Student: What is the target?

Tutor: A HAD family hydrolase from Sinirhodobacter populi, possibly just one domain of it. The site is a largely hydrophobic surface formed by a helix, neighbouring strands and loops.

Student: Here is the target sequence: MSVTVTPALVFDCFGTLLHIRAPRNPWKAMLTEARRNSGSPKLDPRREPIPTIEAFAAACGVEFRPEWRHDLDTEIASIELAPGLDEVLHVLRRIGFRLALAGNLASPYVPAVERLLGDLVDVTCFSCDPDIRALKREPEFFEALRTRLGPSTSHILMVGDMTATYEDRRED

And the starting design, a 74-residue minibinder: NEEEEEKETKMKHIKAIFEYLGPLVSDPELKKELKKQYKKLEKEAKKNISLTEFIRAFLKVLAKIVKKIEKELK

Predicted complex (target, then binder):
Amino acid sequence: MSVTVTPALVFDCFGTLLHIRAPRNPWKAMLTEARRNSGSPKLDPRREPIPTIEAFAAACGVEFRPEWRHDLDTEIASIELAPGLDEVLHVLRRIGFRLALAGNLASPYVPAVERLLGDLVDVTCFSCDPDIRALKREPEFFEALRTRLGPSTSHILMVGDMTATYEDRRED
Amino acid sequence: NEEEEEKETKMKHIKAIFEYLGPLVSDPELKKELKKQYKKLEKEAKKNISLTEFIRAFLKVLAKIVKKIEKELK
């Protein structure tokens, strides 16, 4: 390598590399119920480092419904990596790209995303990370991403829809 | 419209990717292929296709080029 420049490719998780084949959206159902309860706190599951949907329901002050767990598990089980992208990501790293995942997602999805993609990338940056708690459109997110990529990263090349989020597509 | 503007923005990032890839290649035929595939993506960005379809086209092109570059580097 004749150049010390290290470019980074930043991918969206859902809609680019990953697909939820069985969308159920248990968060919408839960938050709709929470909004009807006077005095319930307004929490965004994409901003809170709360690892279970049961704990999130408790934080919102709503009685947990077992169908929400079932729906979440169904969604998580249906997450698939686009065919052949694992090989592409491996080769991109070998030829000198630094790879990152950037995503707006609730904490319970993080283990599945890391299981499918964690070994294929160098950096992850999720809206629900305890030290971030910010959506992709917010400056704090990009600052965290830049920090995690490191000072030797010279160019950050975005490969995804920076204005659309997993949550936005889910509510369609 | 907004999807067309987003595809143009993506083309700026794609241009940077291809400019990075160029110096990694010594084979003149592969250099020609890089330019050909970049030009093809420019045309795809202007077609009446969704942003999702455009990103899929880009990833397909990237996979093809990356595989050829890996083979040259061996």

Tutor: It meets the target with its first and third helices. All structures and outcomes here are computed predictions, not laboratory measurements.

Student: The first round is Glu6Lys + Leu51Phe + Lys74Gln. Only Leu51 has a steady contact, with target Asp161. What happens?

Tutor: The design ranks higher, and all three replacements carry forward. Phe51 covers target Gly160 as well as Asp161, while binder His13 gains a hydrogen bond to the target's Met158 backbone. The broader ring may help, but its share cannot be separated.

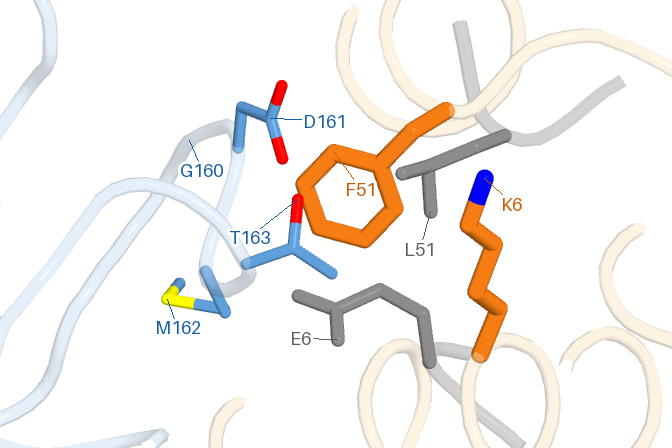
Leu51Phe and Glu6Lys near target Gly160 and Asp161, with old side chains gray, new ones orange and target residues blue. These views use one predicted model apiece and draw its polar contacts as dashes; the text follows the consensus of the predictions, so the two can differ.

Student: Next is His13Tyr + Tyr20Ile + Glu70Asp. His13 meets target Leu157 and Met158, Tyr20 meets Pro7 and Phe97, and Glu70 touches Val91 and forms a salt bridge with Arg94.

Tutor: It ranks far lower than the best design so far, with no reliable placement on the target. Losing histidine's backbone hydrogen bond is one possible cause.

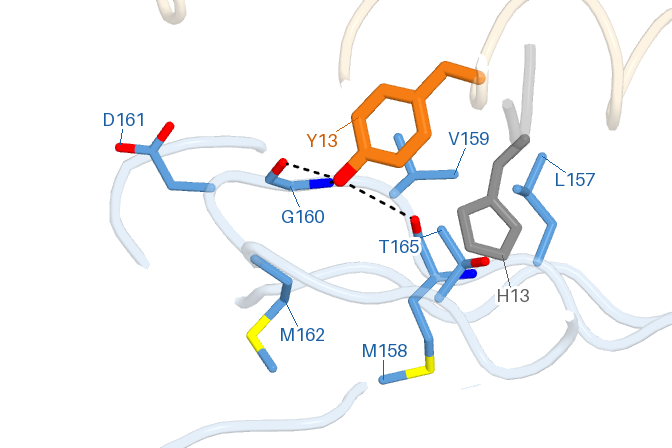
His13Tyr beside target Leu157 and Met158.

Student: And Arg56Lys? Arg56 hydrogen-bonds to target His19.

Tutor: The ranking hardly moves, so Arg56 stays. Lysine makes no lasting contact, suggesting that this bond matters little.

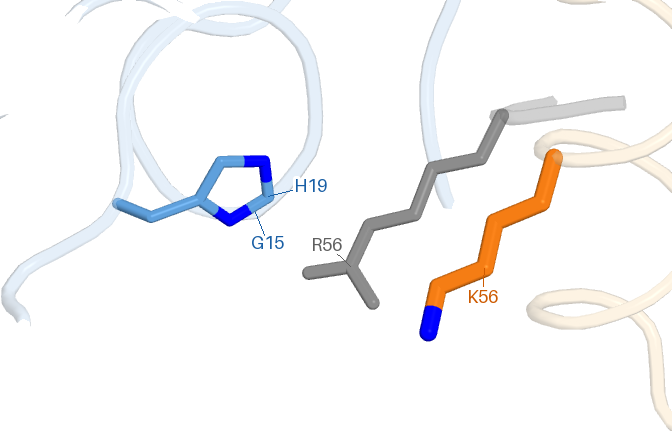
Arg56Lys near target Gly15 and His19.

Student: What about Ile69Val + Glu70Asp? Ile69 grazes target Ile95, and Glu70 meets Val91 and Arg94.

Tutor: This pair ranks better and is kept. Val69 settles against target Ile95, as does binder Val66, although Leu24 loosens there. Asp70 retains the Val91 contact and the salt bridge. Shorter side chains may let the helices sit closer.

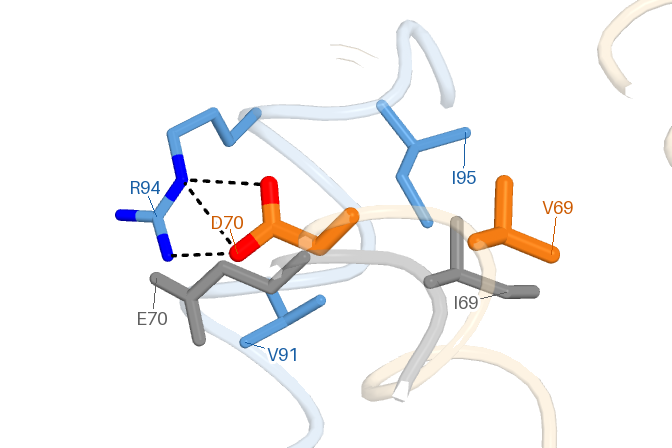
Ile69Val and Glu70Asp facing target Val91, Arg94 and Ile95.

Student: Asp70Arg reverses the charge paired with target Arg94.

Tutor: The result ranks far worse, and no dependable complex emerges. Like charges probably repel where opposite ones attracted.

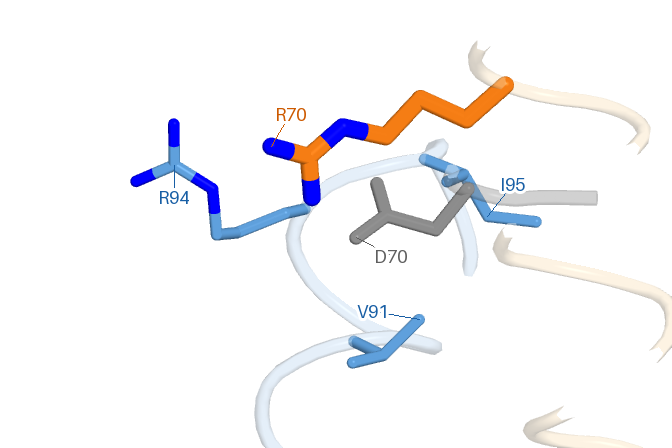
Asp70Arg by target Val91 and Arg94.

Student: Val69Ser changes a residue resting on target Ile95.

Tutor: That ranks much lower, leaving the binder's position uncertain. Serine is small and polar, so it likely cannot cover Ile95 as valine does.

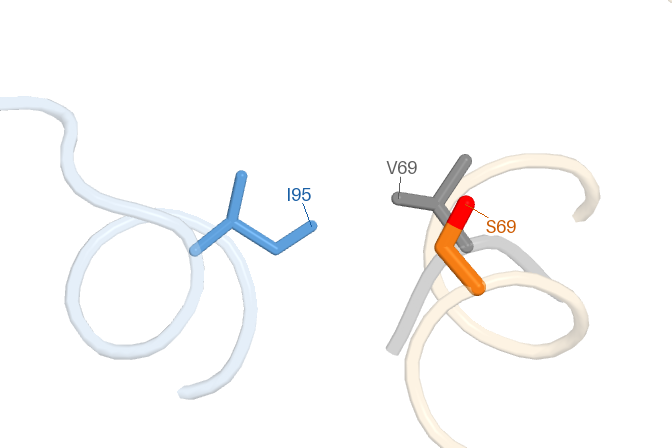
Val69Ser, overlaid on the earlier design's pose, beside target Ile95.

Student: How about Phe51Met + Ile55Leu + Leu59Tyr? Phe51 lies against target Gly160 and Asp161, Ile55 against Gly160, and Leu59 against Leu85.

Tutor: Together they rank far worse. Met51 loses Gly160, Leu55 adds Val159, and Tyr59 adds Phe11, Thr16 and Val159. Meanwhile, binder Lys10 loses its hydrogen bond to the target's Gly160 backbone, and Lys6 loses the salt bridge it has by now formed with Asp161. The new packing may come at the expense of these polar links.

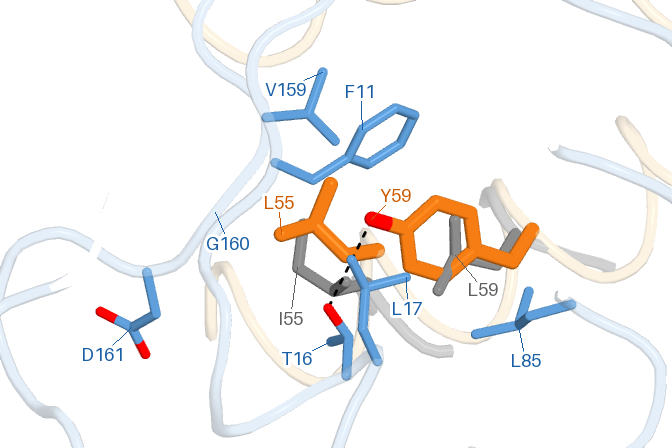
Leu59Tyr and Ile55Leu among target Phe11, Thr16, Leu85, Val159 and Gly160.

Student: Val66Ala trims a side chain nestled among target Val91, Leu92 and Ile95.

Tutor: It ranks far lower. Alanine only brushes Val91 and Leu92. Binder Lys6 also loses its salt bridge and Lys10 its backbone bonds, so underfilling this hydrophobic spot may shift the whole binder.

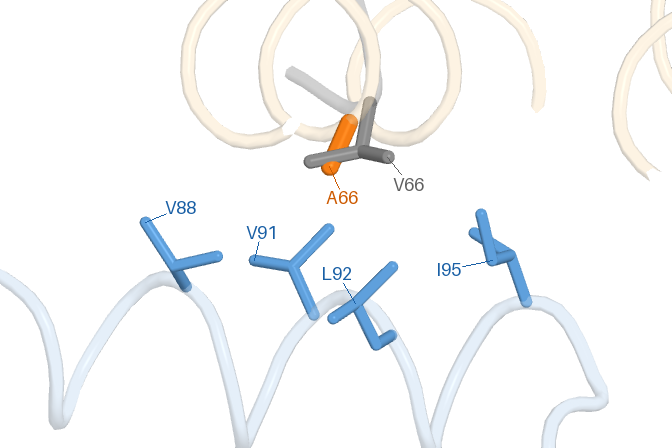
Val66Ala opposite target Val91, Leu92 and Ile95.

Student: Then Lys6Pro + Phe58Leu? Lys6 pairs with target Asp161, and Phe58 touches Val159.

Tutor: The design ranks much worse and finds no convincing pose. Proline removes the charge and can disrupt a helix, while leucine offers less surface than phenylalanine. Either could be responsible.

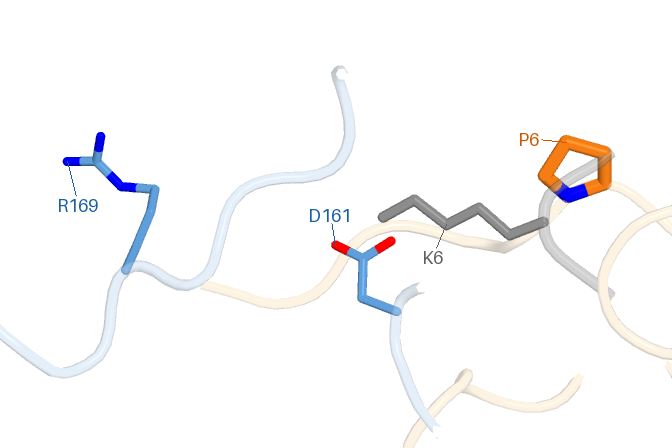
Lys6Pro near target Asp161 and Arg169.

Student: Leu59Ile + Leu62Ile changes the residues touching target Leu85 and Leu92, respectively.

Tutor: They rank far lower, with no trustworthy arrangement predicted. Isoleucine is similarly hydrophobic but branches nearer the backbone, so shape probably matters at one or both positions.

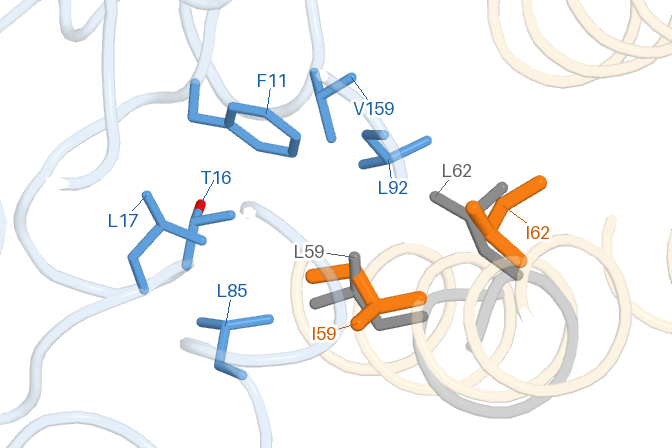
Leu59Ile and Leu62Ile near target Leu85 and Leu92.

Student: What of Tyr20Ile + Val66Ala? Tyr20 contacts target Pro7 and Phe97, and Val66 contacts Val91, Leu92 and Ile95.

Tutor: This ranks worse. Ile20 keeps both partners, but Ala66 only skims its own, and the polar links from binder Lys6 and Lys10 vanish again. The drop is smaller than with Val66Ala alone, so Ile20 may partly compensate.

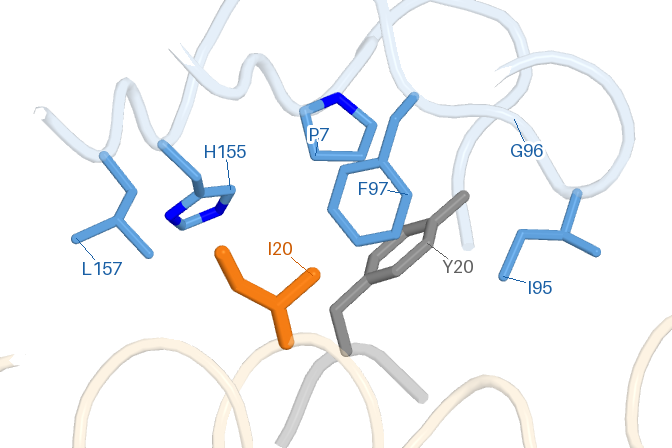
Tyr20Ile beside target Pro7 and Phe97.

Student: Now Leu24Lys, where leucine has just a glancing contact with target Ile95.

Tutor: It ranks far worse. Lysine lies against Ile95, while binder Leu62 loses target Leu92. These contacts do not readily explain so large a drop.

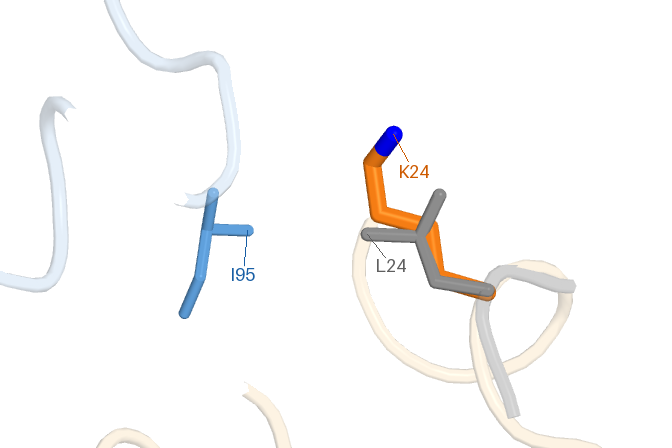
Leu24Lys next to target Ile95.

Student: And Lys10Met + Val66Tyr? Lys10 hydrogen-bonds to the target backbone at Met158 and Gly160, and Val66 sits among Val91, Leu92 and Ile95.

Tutor: The combination ranks much lower. Met10 touches target Met158 and Val159, but its side chain cannot donate hydrogen bonds. Tyr66 meets Val88 and Val91, giving up Leu92 and Ile95. Binder Leu21 and Leu62 lose contacts too, perhaps because the ring wedges the surfaces apart.

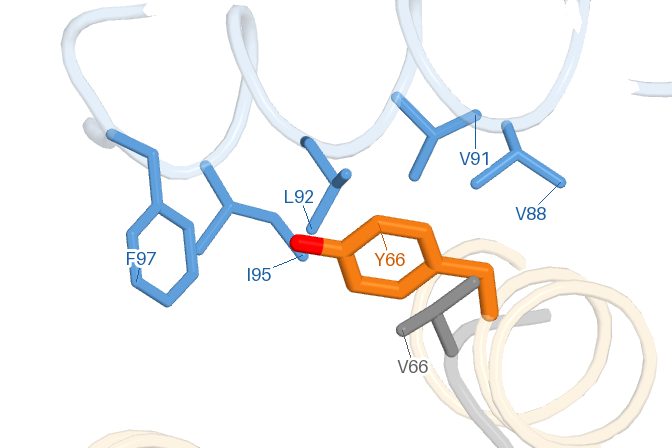
Val66Tyr among target Val88, Val91, Leu92 and Ile95.

Student: Leu24Glu + Ala63Tyr alters residues that lightly touch target Ile95 and Val88, respectively.

Tutor: It ranks far lower, and the prediction cannot place the binder reliably. Tyrosine may crowd the target helix, or glutamate may be unwelcome beside hydrophobic Ile95.

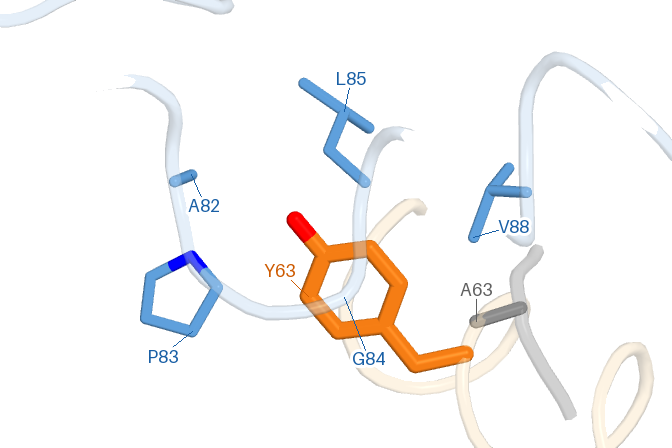
Ala63Tyr near target Leu85 and Val88.

Student: Next comes Ile17Val + Ile55Ala + Asp70Gln. Ile17 meets target Leu9 and Leu157, Ile55 meets Gly160, and Asp70 meets Val91 and Arg94.

Tutor: These rank far worse, without a credible pose. They shrink hydrophobic side chains and remove the charge facing Arg94, so several losses may add up.

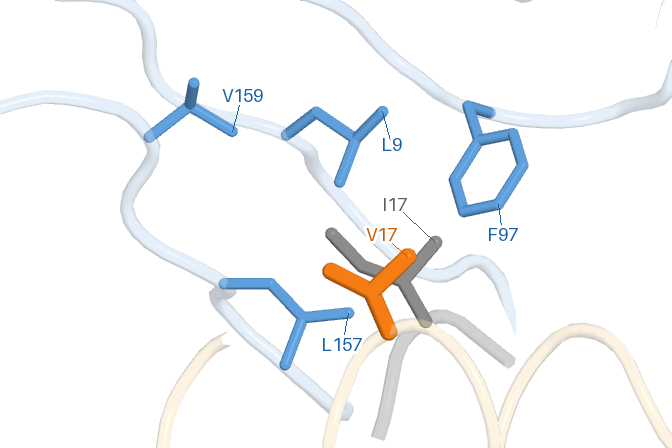
Ile17Val, overlaid on the earlier design's pose, near target Leu9 and Leu157.

Student: What does Lys10Trp do, given lysine's bonds to the target backbone at Met158 and Gly160?

Tutor: It ranks much worse, and the pose is unresolved. The rigid ring is probably too bulky and cannot reproduce those bonds.

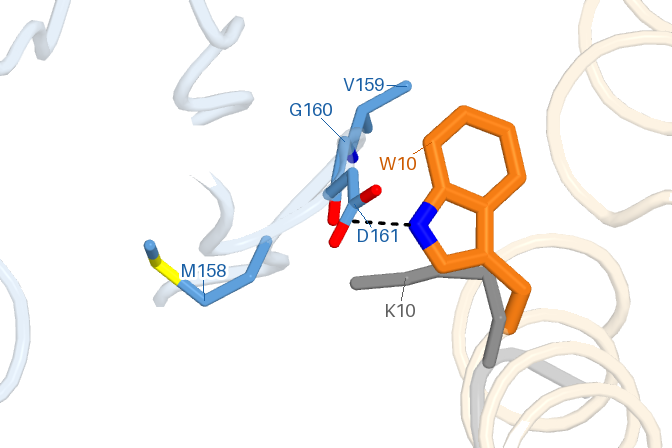
Lys10Trp beside target Met158 and Gly160.

Student: And Lys10Gln, facing the same stretch of backbone?

Tutor: That ranks far higher and becomes the best design so far. Gln10 keeps the hydrogen bonds to target Met158 and Gly160, and binder Ile55 gains contact with target Thr16. The neutral amide may satisfy the backbone without the cost of partly burying a charge.

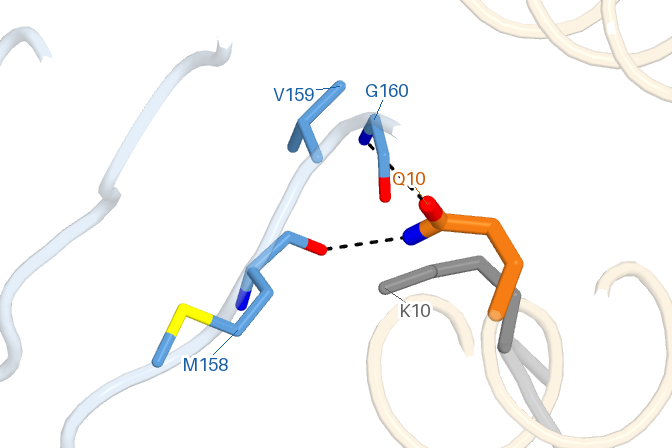
Lys10Gln alongside target Met158, Val159 and Gly160.

Student: What about Leu24Lys + Ala63Gly? The old residues graze target Ile95 and Val88, respectively.

Tutor: The design ranks about the same, so neither is kept. Lys24 rests on Ile95, Gly63 still skims Val88, and binder Lys67 gains a salt bridge with target Glu87. Leu24Lys fared far worse earlier; Gln10 or Gly63 may account for the difference.

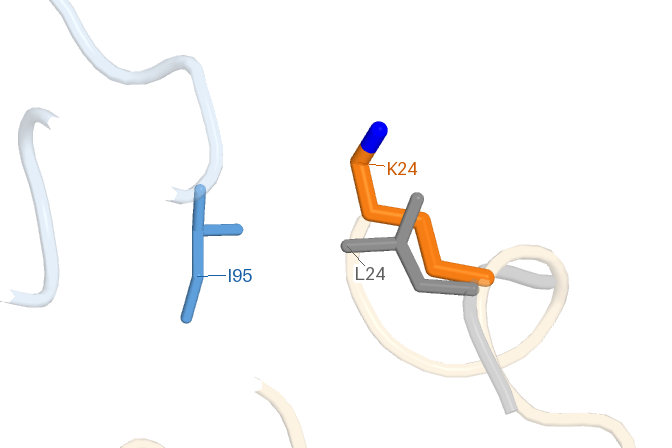
Leu24Lys against target Ile95.

Student: Which design is best overall?

Tutor: The one carrying Glu6Lys + Lys10Gln + Leu51Phe + Ile69Val + Glu70Asp + Lys74Gln. It ranks far better than the start, and its interface is confidently predicted.

Its sequence is: NEEEEKKETQMKHIKAIFEYLGPLVSDPELKKELKKQYKKLEKEAKKNISFTEFIRAFLKVLAKIVKKVDKELQ

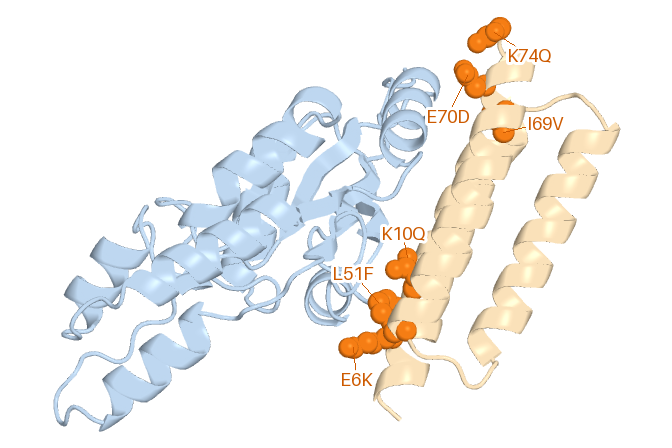
The final complex, with the target pale blue, the binder pale orange and side chains that differ from the start as orange spheres.

Student: So what does this target want from a binder?

Tutor: The predictions favor closely fitted hydrophobic side chains with well-placed polar partners. On the binder's first helix, neutral Gln10 bonds to the target backbone at Met158 and Gly160, His13 to Met158 and Glu167, and positive Lys6 pairs with Asp161. Ala16, Ile17, Tyr20 and Leu21 cover the patch of target Pro7, Leu9, Phe97 and Leu157.

On the third helix, Phe51, Ile55 and Phe58 cover target Val159 to Asp161, while Leu59 and Leu62 meet Leu85 and Val88. Valines at 66 and 69 fit around target Val91, Leu92 and Ile95, and an acid at 70 faces Arg94.

The predictions argue against tryptophan at binder position 10, alanine at 66, serine at 69 and arginine at 70. Tyrosine at 59, 63 or 66 and proline at 6 also look risky, though each appears only alongside other replacements. Extra contacts alone do not make a design rank higher.